Interviewer: The target is a zinc-ribbon domain-containing protein from Bacillota.

Target sequence: MFCNKCGAEIDINDKFCNSCGEKIENKDIGSIIFKREKQYYGCIVPIKVFMDGNLVATLNSNTEVTVNTTIGKHKIMFDLWSGNGAEEIEITKEHPNVKVTFKLKMGVVTTKPQIIKIENI

Starting minibinder sequence: SMSLRQILQLANPNQMPEMLRAVEQQPQYVDEVIAWFEDMLAKMQKDYDNLDKDEKKFFKAMKKAYKKLKKIKKANQ

The two are predicted to dock like this:
């Protein structure tokens, strides 16, 4: 689980963030599944996933990870040596569990990750 | 110098010429690079109907680079 203010990893039972001191009140918890779609293009290069500035996963082609986090807006950055992509997603009380599917998009100059689908679970 | 893994990471349409130059400079890797290309091309050929547009472009670029890899191997015999 990650702090909304600084992005540091926190325990679900913590009363305060150990990194920045932000108070952790009774809050709704959600989850994000990050799925890297199967592709032959770029499959040998792992993609790093950052949420709110913290590395939460390094994903190979056709793999996924579940990240628990708080309700609210989260900045997602997918990073590899040739480029990166950043997007904001929102976890709501109505849809607290989402799946984010991404893949590499071939550009004119560079290849970079791109979200292709966001699903409520 | 580059490792085999670093050379293979250049195997995309935008960097294929760089990959080929790296193999020319380090011909000890040419057989393993060819083997990787053959395996990938065979897999993509079997799955061709399910390839997206970028993967079909990648497939074409790999076939072109594969011919050049074969020439590099022959030149280093």
């Amino acid at each position: 689980m990650f702090c909304n203010k600084c992005g540091a990893e926190i325990d679900i039972n913590d009363k305060f963030c150990n990194s920045c001191g932000e108070k952790i009140e009774n809050k709704d918890i959600g989850s994000i599944i990050f799925k890297r779609e199967k592709q032959y293009y770029g499959c040998i290069v792992p993609i790093k996933v950052f949420m709110d500035g913290n590395l939460v996963a390094t994903l190979n082609s056709n793999t996924e990870v579940t990240v628990n986090t708080t309700i609210g807006k989260h900045k997602i950055m997918f990073d590899l040596w040739s480029g990166n992509g950043a997007e904001e997603i929102e976890i709501t009380k109505e849809h607290p569990n989402v799946k984010v599917t991404f893949k590499l998009k071939m550009g004119v100059v560079t290849t970079k990750p791109q979200i292709i689908k966001i699903e409520n679970i | 110098s580059m490792s085999l893994r670093q050379i293979l990471q250049l195997a995309n349409p935008n960097q294929m010429p760089e990959m080929l130059r790296a193999v020319e400079q380090q011909p000890q890797y040419v057989d393993e690079v060819i083997a990787w290309f053959e395996d990938m091309l065979a897999k993509m050929q079997k799955d061709y109907d399910n390839l997206d547009k970028d993967e079909k472009k990648f497939f074409k670029a790999m076939k072109k680079a594969y011919k050049k890899l074969k020439k590099i191997k022959k030149a280093n015999q």

Designer: Every structure and outcome here is a computational prediction, not a laboratory measurement.

Interviewer: True or false: swapping the binder's Asp47 to Phe strengthens binding.

Designer: False; predicted binding gets far weaker. Asp47, in helix 3, rests against the target's Tyr40 and hydrogen-bonds to it. Phe is bulkier and cannot make that bond, which may be the problem, but this candidate has no reliable placement on the target to inspect. The starting design remains the baseline.

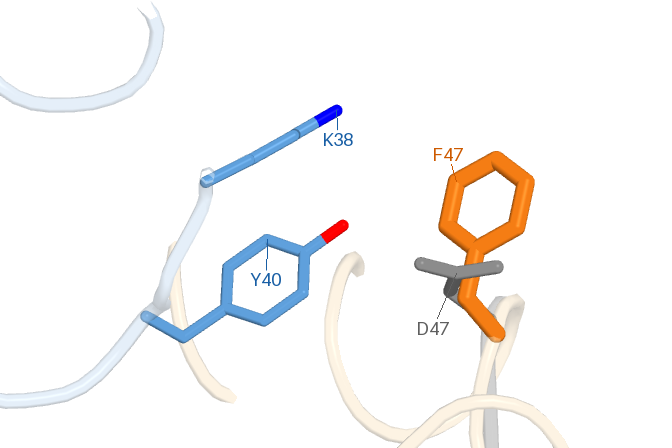
Binder Asp47 to Phe near target Lys38 and Tyr40, with the old side chain gray, the new one orange and target residues blue. Here and below, any dashes link polar atoms that lie close in one sampled model; the description keeps to bonds found in a majority of the models.

Interviewer: Would Asn14 to Ser with Leu51 to Tyr make the binder better?

Designer: Probably not; it looks unchanged. Both are loop positions. Ser14 gives up Asn's hydrogen bond to the backbone of target Gly107, while Tyr51 leans on target Tyr40 as Leu did. That bond may be worth little, unless the swaps offset each other. Neither is kept.

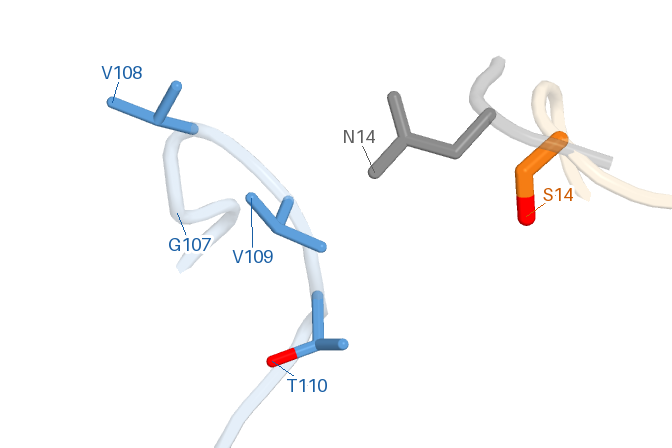
Binder Asn14 to Ser near target Gly107, Val108, Val109 and Thr110.

Interviewer: Tell me if changing binder Gln9 to Glu compromises binding.

Designer: No, modelled binding stays about the same. These similarly shaped side chains both reach from helix 1 to the target's Val45, and the added charge finds no partner. The baseline keeps Gln9.

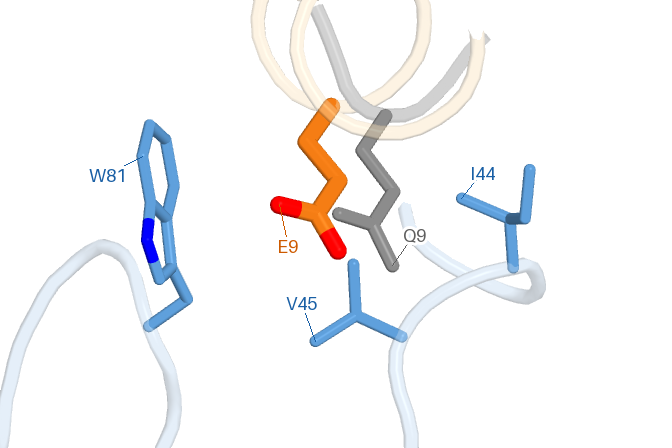
Binder Gln9 to Glu near target Ile44, Val45 and Trp81.

Interviewer: Would binder Glu55 to Asp be a gain or a loss for binding?

Designer: A large predicted gain. Glu55, in helix 4, lies against target Tyr40 and hydrogen-bonds to its backbone. Asp keeps those contacts and also bonds to the backbone of target Tyr41. The shorter side chain probably positions its carboxylate better along this loop, with less flexibility to give up. Although binder Gln15 loses touch with target Trp81, this candidate becomes the baseline.

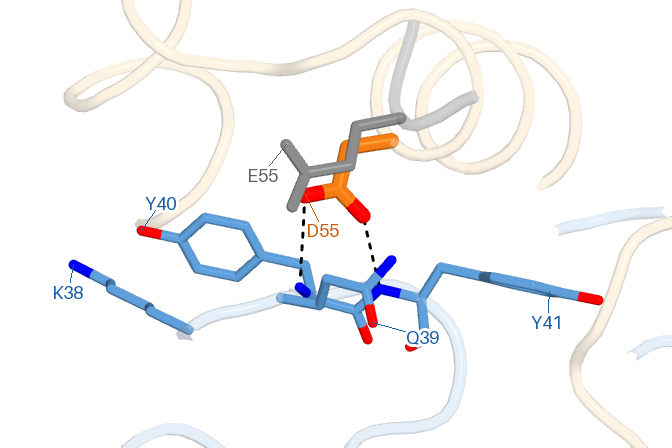
Binder Glu55 to Asp near target Lys38, Gln39, Tyr40 and Tyr41.

Interviewer: Does changing binder Leu8 to Gln and Asp55 to Asn strengthen binding?

Designer: No, computed binding gets far weaker. The contacts don't explain it: Gln8, in helix 1, still meets target Ile44, and Asn55 retains the backbone bonds. A neutral amide may accept those bonds less strongly than a carboxylate, or polar Gln may suit Ile44 poorly. The effects can't be separated, and both swaps are dropped.

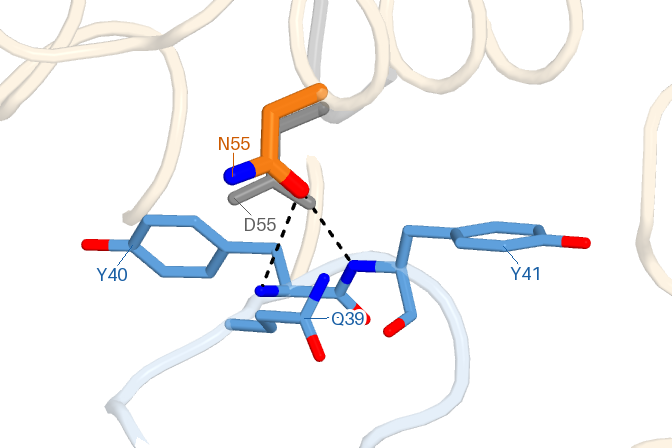
Binder Asp55 to Asn near target Gln39, Tyr40 and Tyr41.

Interviewer: True or false: binder Leu8 to Ile with Asp54 to Arg strengthens binding.

Designer: False; the prediction is much worse. Ile8 preserves the contact with target Ile44. In helix 4, Asp54 touched target Met106 and bonded to its backbone, whereas Arg lies against target Tyr41 and Lys105. Binder Pro13 also loses Met106. The missing bond and a positive charge beside lysine are plausible costs, though Ile8 could contribute. The baseline stands.

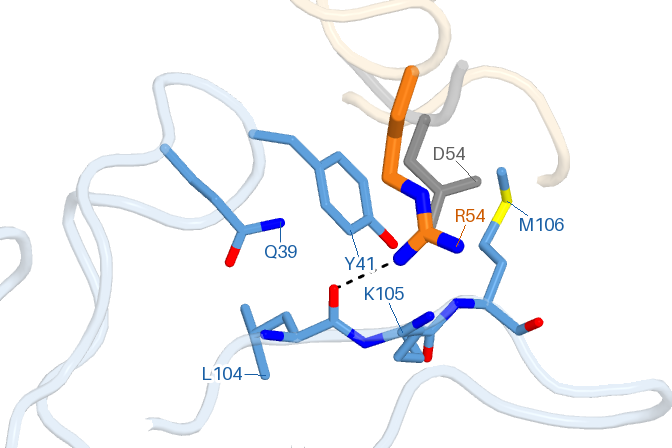
Binder Asp54 to Arg near target Tyr41, Lys105 and Met106.

Interviewer: Would Pro13 to Leu make the binder better?

Designer: Probably, yes, and by a wide margin. Pro13, in helix 1, touched target Tyr41 and Met106; Leu instead reaches the hydrophobic Val45 and Trp81. The binder settles differently, so that its Gln9 meets Trp81 and its Asn12 bonds to the target backbone at Tyr40 and Gly42. These gains seem to outweigh binder Leu8 and Met40 drawing away from target Ile44 and Cys43, respectively. Leu13 joins the baseline.

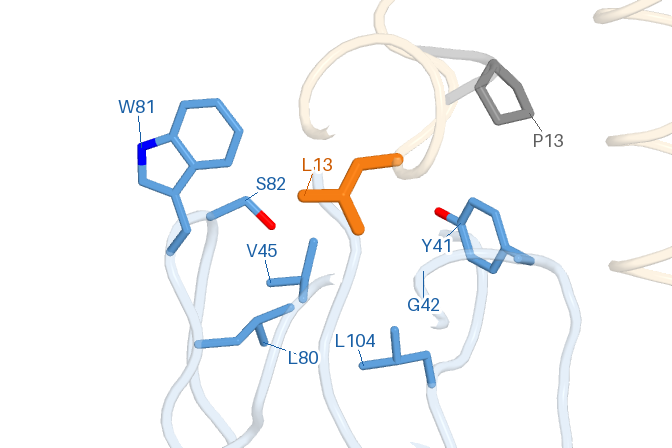
Binder Pro13 to Leu near target Tyr41, Gly42, Val45 and Trp81, with the old binder overlaid on the new pose.

Interviewer: Tell me if binder Gln9 to Glu with Phe58 to Leu compromises binding.

Designer: It doesn't; it strengthens predicted binding. Glu9 keeps Gln's contacts with target Ile44, Val45 and Trp81 and adds a hydrogen bond to Trp81, whose ring NH suits a carboxylate. In helix 4, Leu58 keeps target Tyr41 but loses Tyr40. Binder Leu13 and Asp54 both gain Tyr41, and Leu13 also meets target Gly42. The shifted pose may give Glu9 an opportunity it lacked earlier, but neither swap can take sole credit. Both enter the baseline.

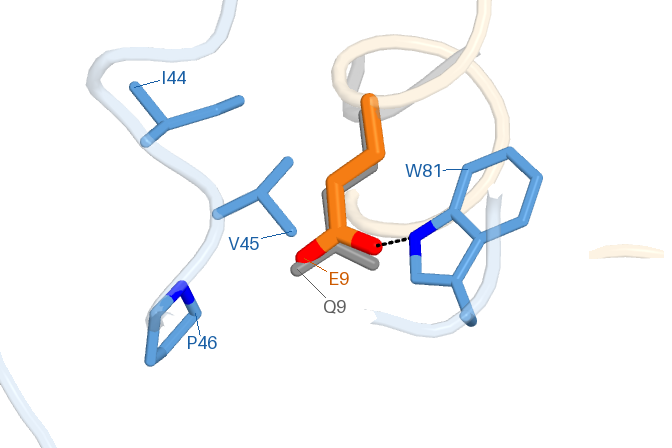
Binder Gln9 to Glu near target Ile44, Val45, Pro46 and Trp81.

Interviewer: Would binder Leu13 to Ser with Leu58 to Ala be a gain or a loss?

Designer: A loss, as modelled. Ser13 retains target Trp81 but lets go of Tyr41, Gly42 and Val45, while Ala58 still touches Tyr41. Binder Glu9 also loses Trp81, and binder Asp54 loses Tyr41. The smaller side chains probably leave this surface poorly filled, so both leucines stay.

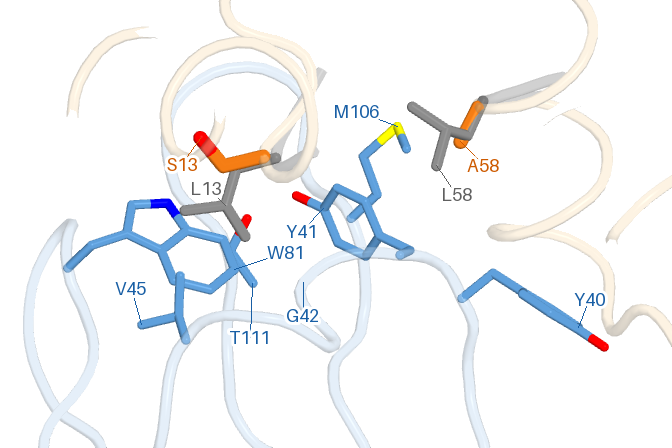
Binder Leu13 to Ser and Leu58 to Ala near target Tyr40, Tyr41, Gly42, Val45 and Trp81.

Interviewer: Does binder Asn14 to Tyr with Asp55 to Tyr strengthen binding?

Designer: No, binding is expected to be far weaker. In the baseline, Asn14 touches target Met106 and Asp55 bonds to the backbone of target Tyr40 and Tyr41. A large ring probably cannot replace that compact carboxylate, but the candidate's placement is too uncertain to assign blame. Neither swap carries forward.

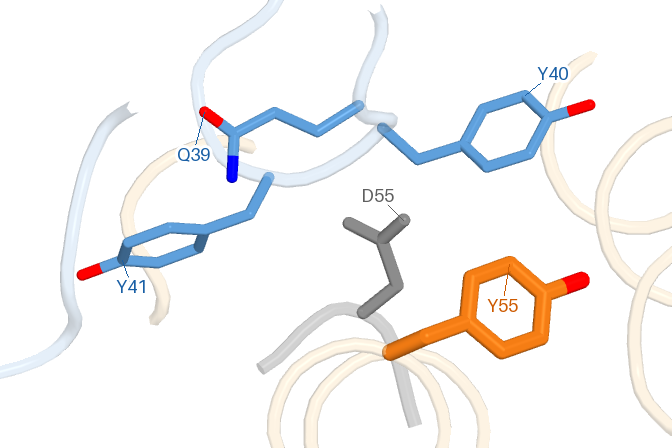
Binder Asp55 to Tyr near target Gln39, Tyr40 and Tyr41.

Interviewer: True or false: Leu51 to Trp with Asp52 to Tyr, in the binder's loop, strengthens binding.

Designer: False; predicted binding is essentially unchanged. Trp51 sits against target Tyr40 as Leu did, and binder Leu58 gains that contact. Tyr52 trades a salt bridge with target Lys103 and a hydrogen bond to target Gln39 for contact with both, plus contact and a hydrogen bond with target Glu37. The exchange may simply balance out, and the baseline holds.

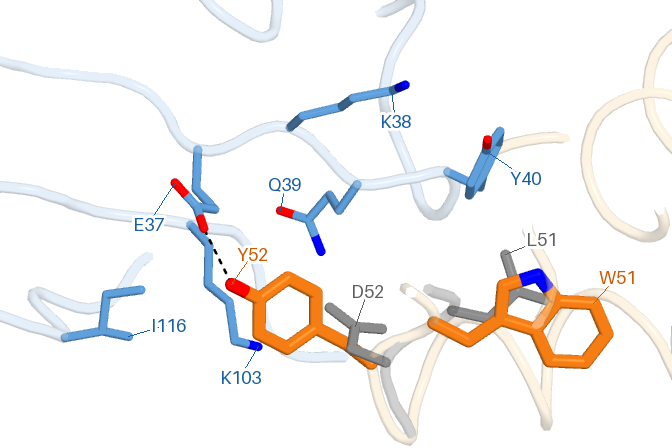
Binder Asp52 to Tyr and Leu51 to Trp near target Glu37, Gln39, Tyr40 and Lys103.

Interviewer: Would Leu8 to Lys make the binder better?

Designer: Probably not; it looks much the same. Leu8 now only grazes target Ile44, and so does Lys. A charge seems easy to accommodate at this edge of the interface, but it isn't adopted.

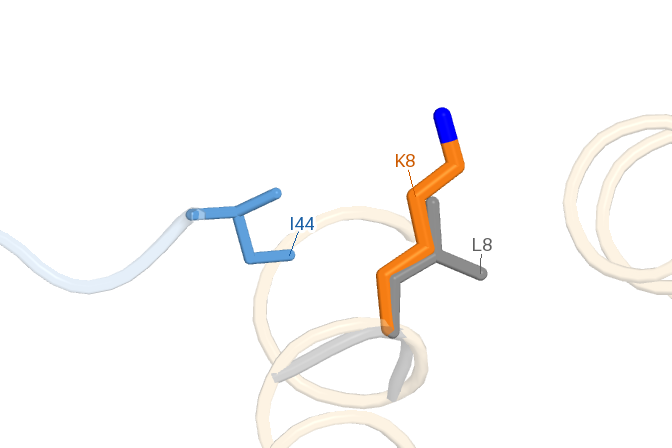
Binder Leu8 to Lys near target Ile44.

Interviewer: Tell me if binder Leu8 to Phe compromises binding.

Designer: No, computed binding is intact, with no real gain. Like Leu, the aromatic ring merely brushes target Ile44, so the extra hydrophobic surface apparently goes unused. Leu8 stays.

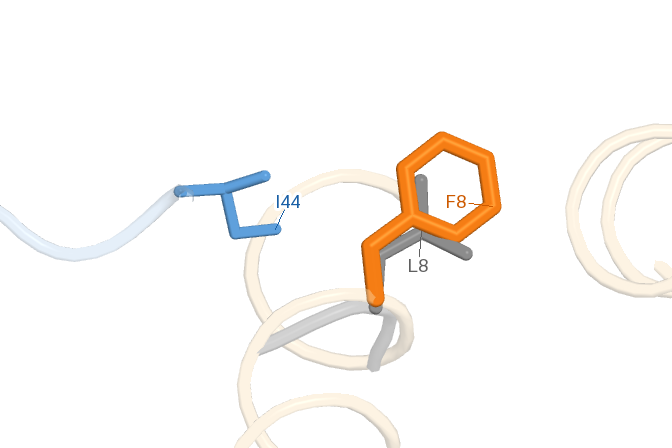
Binder Leu8 to Phe near target Ile44.

Interviewer: Would binder Glu9 to Met with Asp55 to Phe be a gain or a loss?

Designer: A large predicted loss. Met9 keeps the same neighbours but cannot replace Glu's hydrogen bond to target Trp81. Phe55 still touches target Tyr40 but loses Gln39 and the backbone bonds. Binder Leu51 also parts from Tyr40, and binder Asp52 loses its bond to Gln39. Hydrophobic contact seems a poor substitute for these polar links, though each swap's share is unknown. Both are discarded.

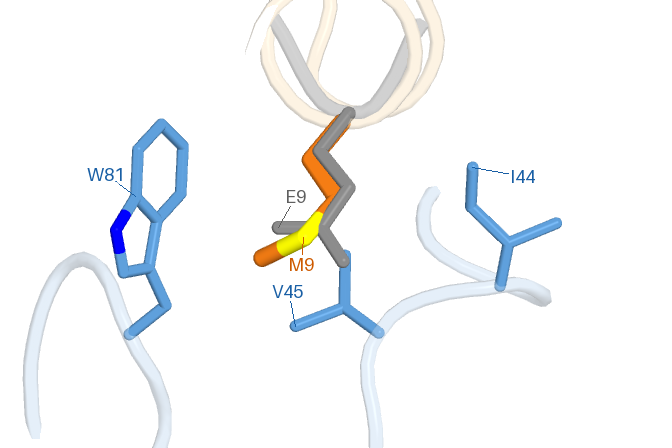
Binder Glu9 to Met near target Ile44, Val45 and Trp81.

Interviewer: Does returning binder Glu9 to Gln and Leu13 to Pro strengthen binding?

Designer: No, modelled binding falls sharply. Gln9 retains only target Val45, and Pro13 goes back to target Tyr41 and Met106, so neither reaches Trp81. Binder Asn12 loses its backbone bonds with target Tyr40 and Gly42. Contacts return at binder Leu8, Met40 and Leu58, but apparently don't compensate. This suggests that the pair helps set how helix 1 sits. The baseline is unchanged.

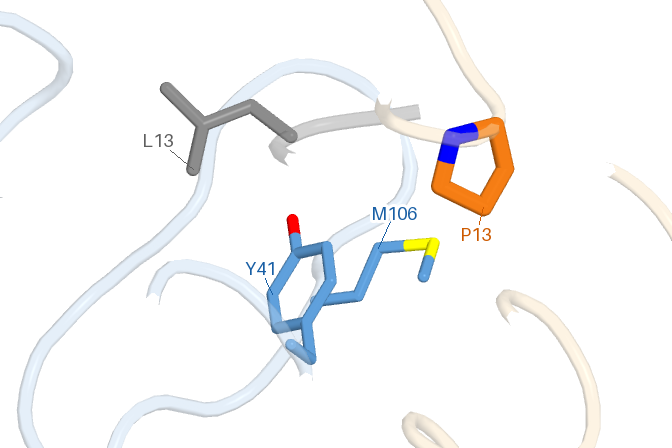
Binder Leu13 to Pro near target Tyr41 and Met106, with the old binder overlaid on the new pose.

Interviewer: True or false: binder Lys57 to Gln strengthens binding.

Designer: False; the prediction hardly moves. Either side chain extends from helix 4 to lie against target Met106, suggesting that this contact doesn't need the charge. Lys57 remains.

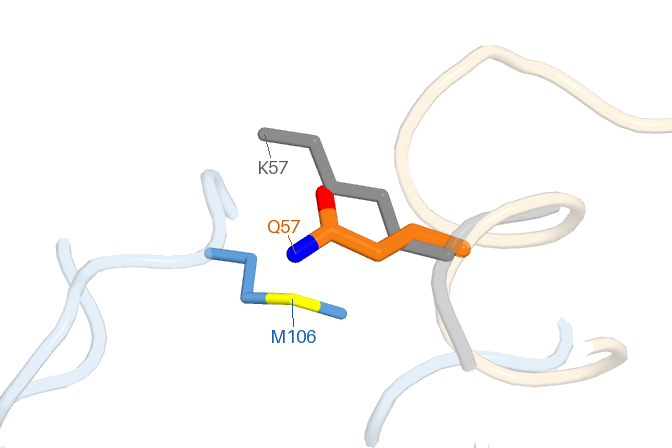
Binder Lys57 to Gln near target Met106.

Interviewer: Would Leu13 to Tyr with Trp36 to Phe make the binder better?

Designer: Probably not; it looks worse. Tyr13 keeps target Gly42, Val45 and Trp81 but loses Tyr41, and binder Glu9 loses its bond and contact with Trp81. In helix 3, Phe36 meets target Ile44 more fully than Trp did, and Met40 gains target Cys43. Tyr may crowd Glu9 away, though replacing Trp36 could also matter. Neither swap is kept.

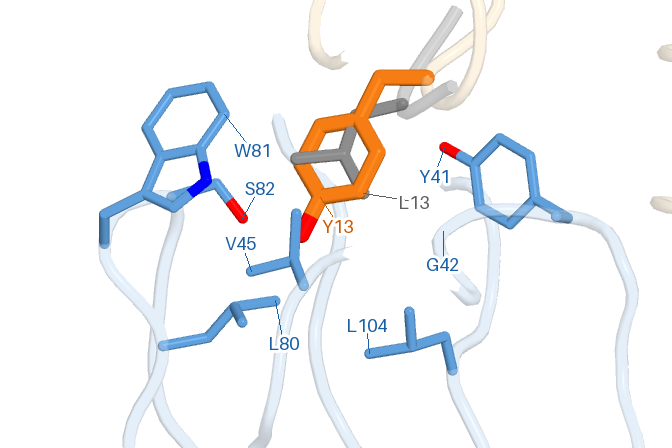
Binder Leu13 to Tyr near target Tyr41, Gly42, Val45 and Trp81.

Interviewer: Tell me if binder Leu8 to Asn compromises binding.

Designer: No, expected binding is about the same. Asn, like Leu, only skims target Ile44. As with Lys and Phe, the chemistry here seems to matter little in this pose, and the baseline keeps Leu8.

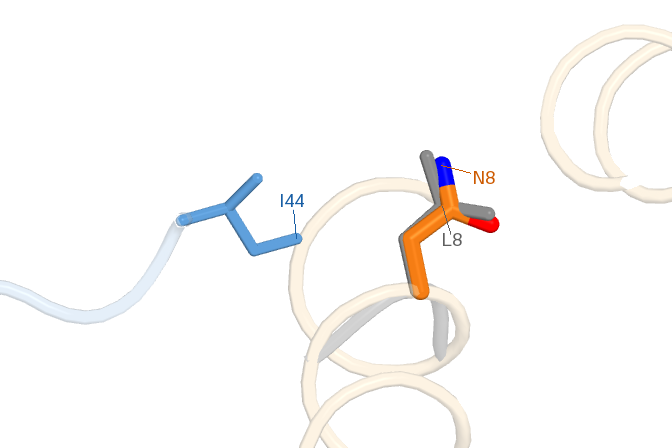
Binder Leu8 to Asn near target Ile44.

Interviewer: Which design comes out best overall?

Designer: The one carrying Gln9 to Glu, Pro13 to Leu, Glu55 to Asp and Phe58 to Leu. It is predicted to bind far better than the start, with a confidently modelled interface.

Final sequence: SMSLRQILELANLNQMPEMLRAVEQQPQYVDEVIAWFEDMLAKMQKDYDNLDKDDKKLFKAMKKAYKKLKKIKKANQ

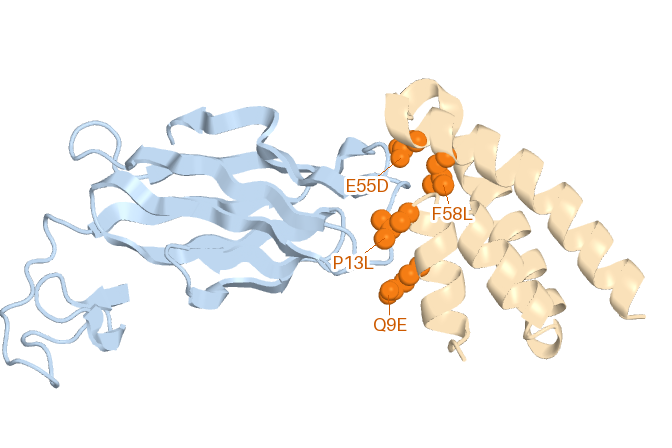
The whole final complex, with the target pale blue, the binder pale orange and side chains that differ from the start as orange spheres.

Interviewer: What does this target want from a binder?

Designer: The predictions favor hydrogen bonds to the target's loop backbone from Tyr40 to Ile44, surrounded by well-fitted hydrophobic contacts. The clearest binder preferences are a short carboxylate at 55, facing that backbone, and leucine at 13, against target Val45 and Trp81. Binder Asn12 bonds along the same loop. Glu9, bonding to target Trp81, and Leu58, against target Tyr41, are favored as a pair.

Around them, binder Met40, Met44, Asp47 and Leu51 enclose target Tyr40. Acidic side chains supply further links, from binder Asp47 to target Lys38, Asp52 to Lys103, and Asp54 to the Met106 backbone.

The predictions argue against Phe at 47 and Pro at 13. On evidence from paired swaps, they also discourage Asn or aromatics at 55, Arg at 54, and Ser or Tyr at 13. Binder positions 51, 52 and 57 tolerate the swaps tried without gaining from them, as does position 8 once Leu13 is in place.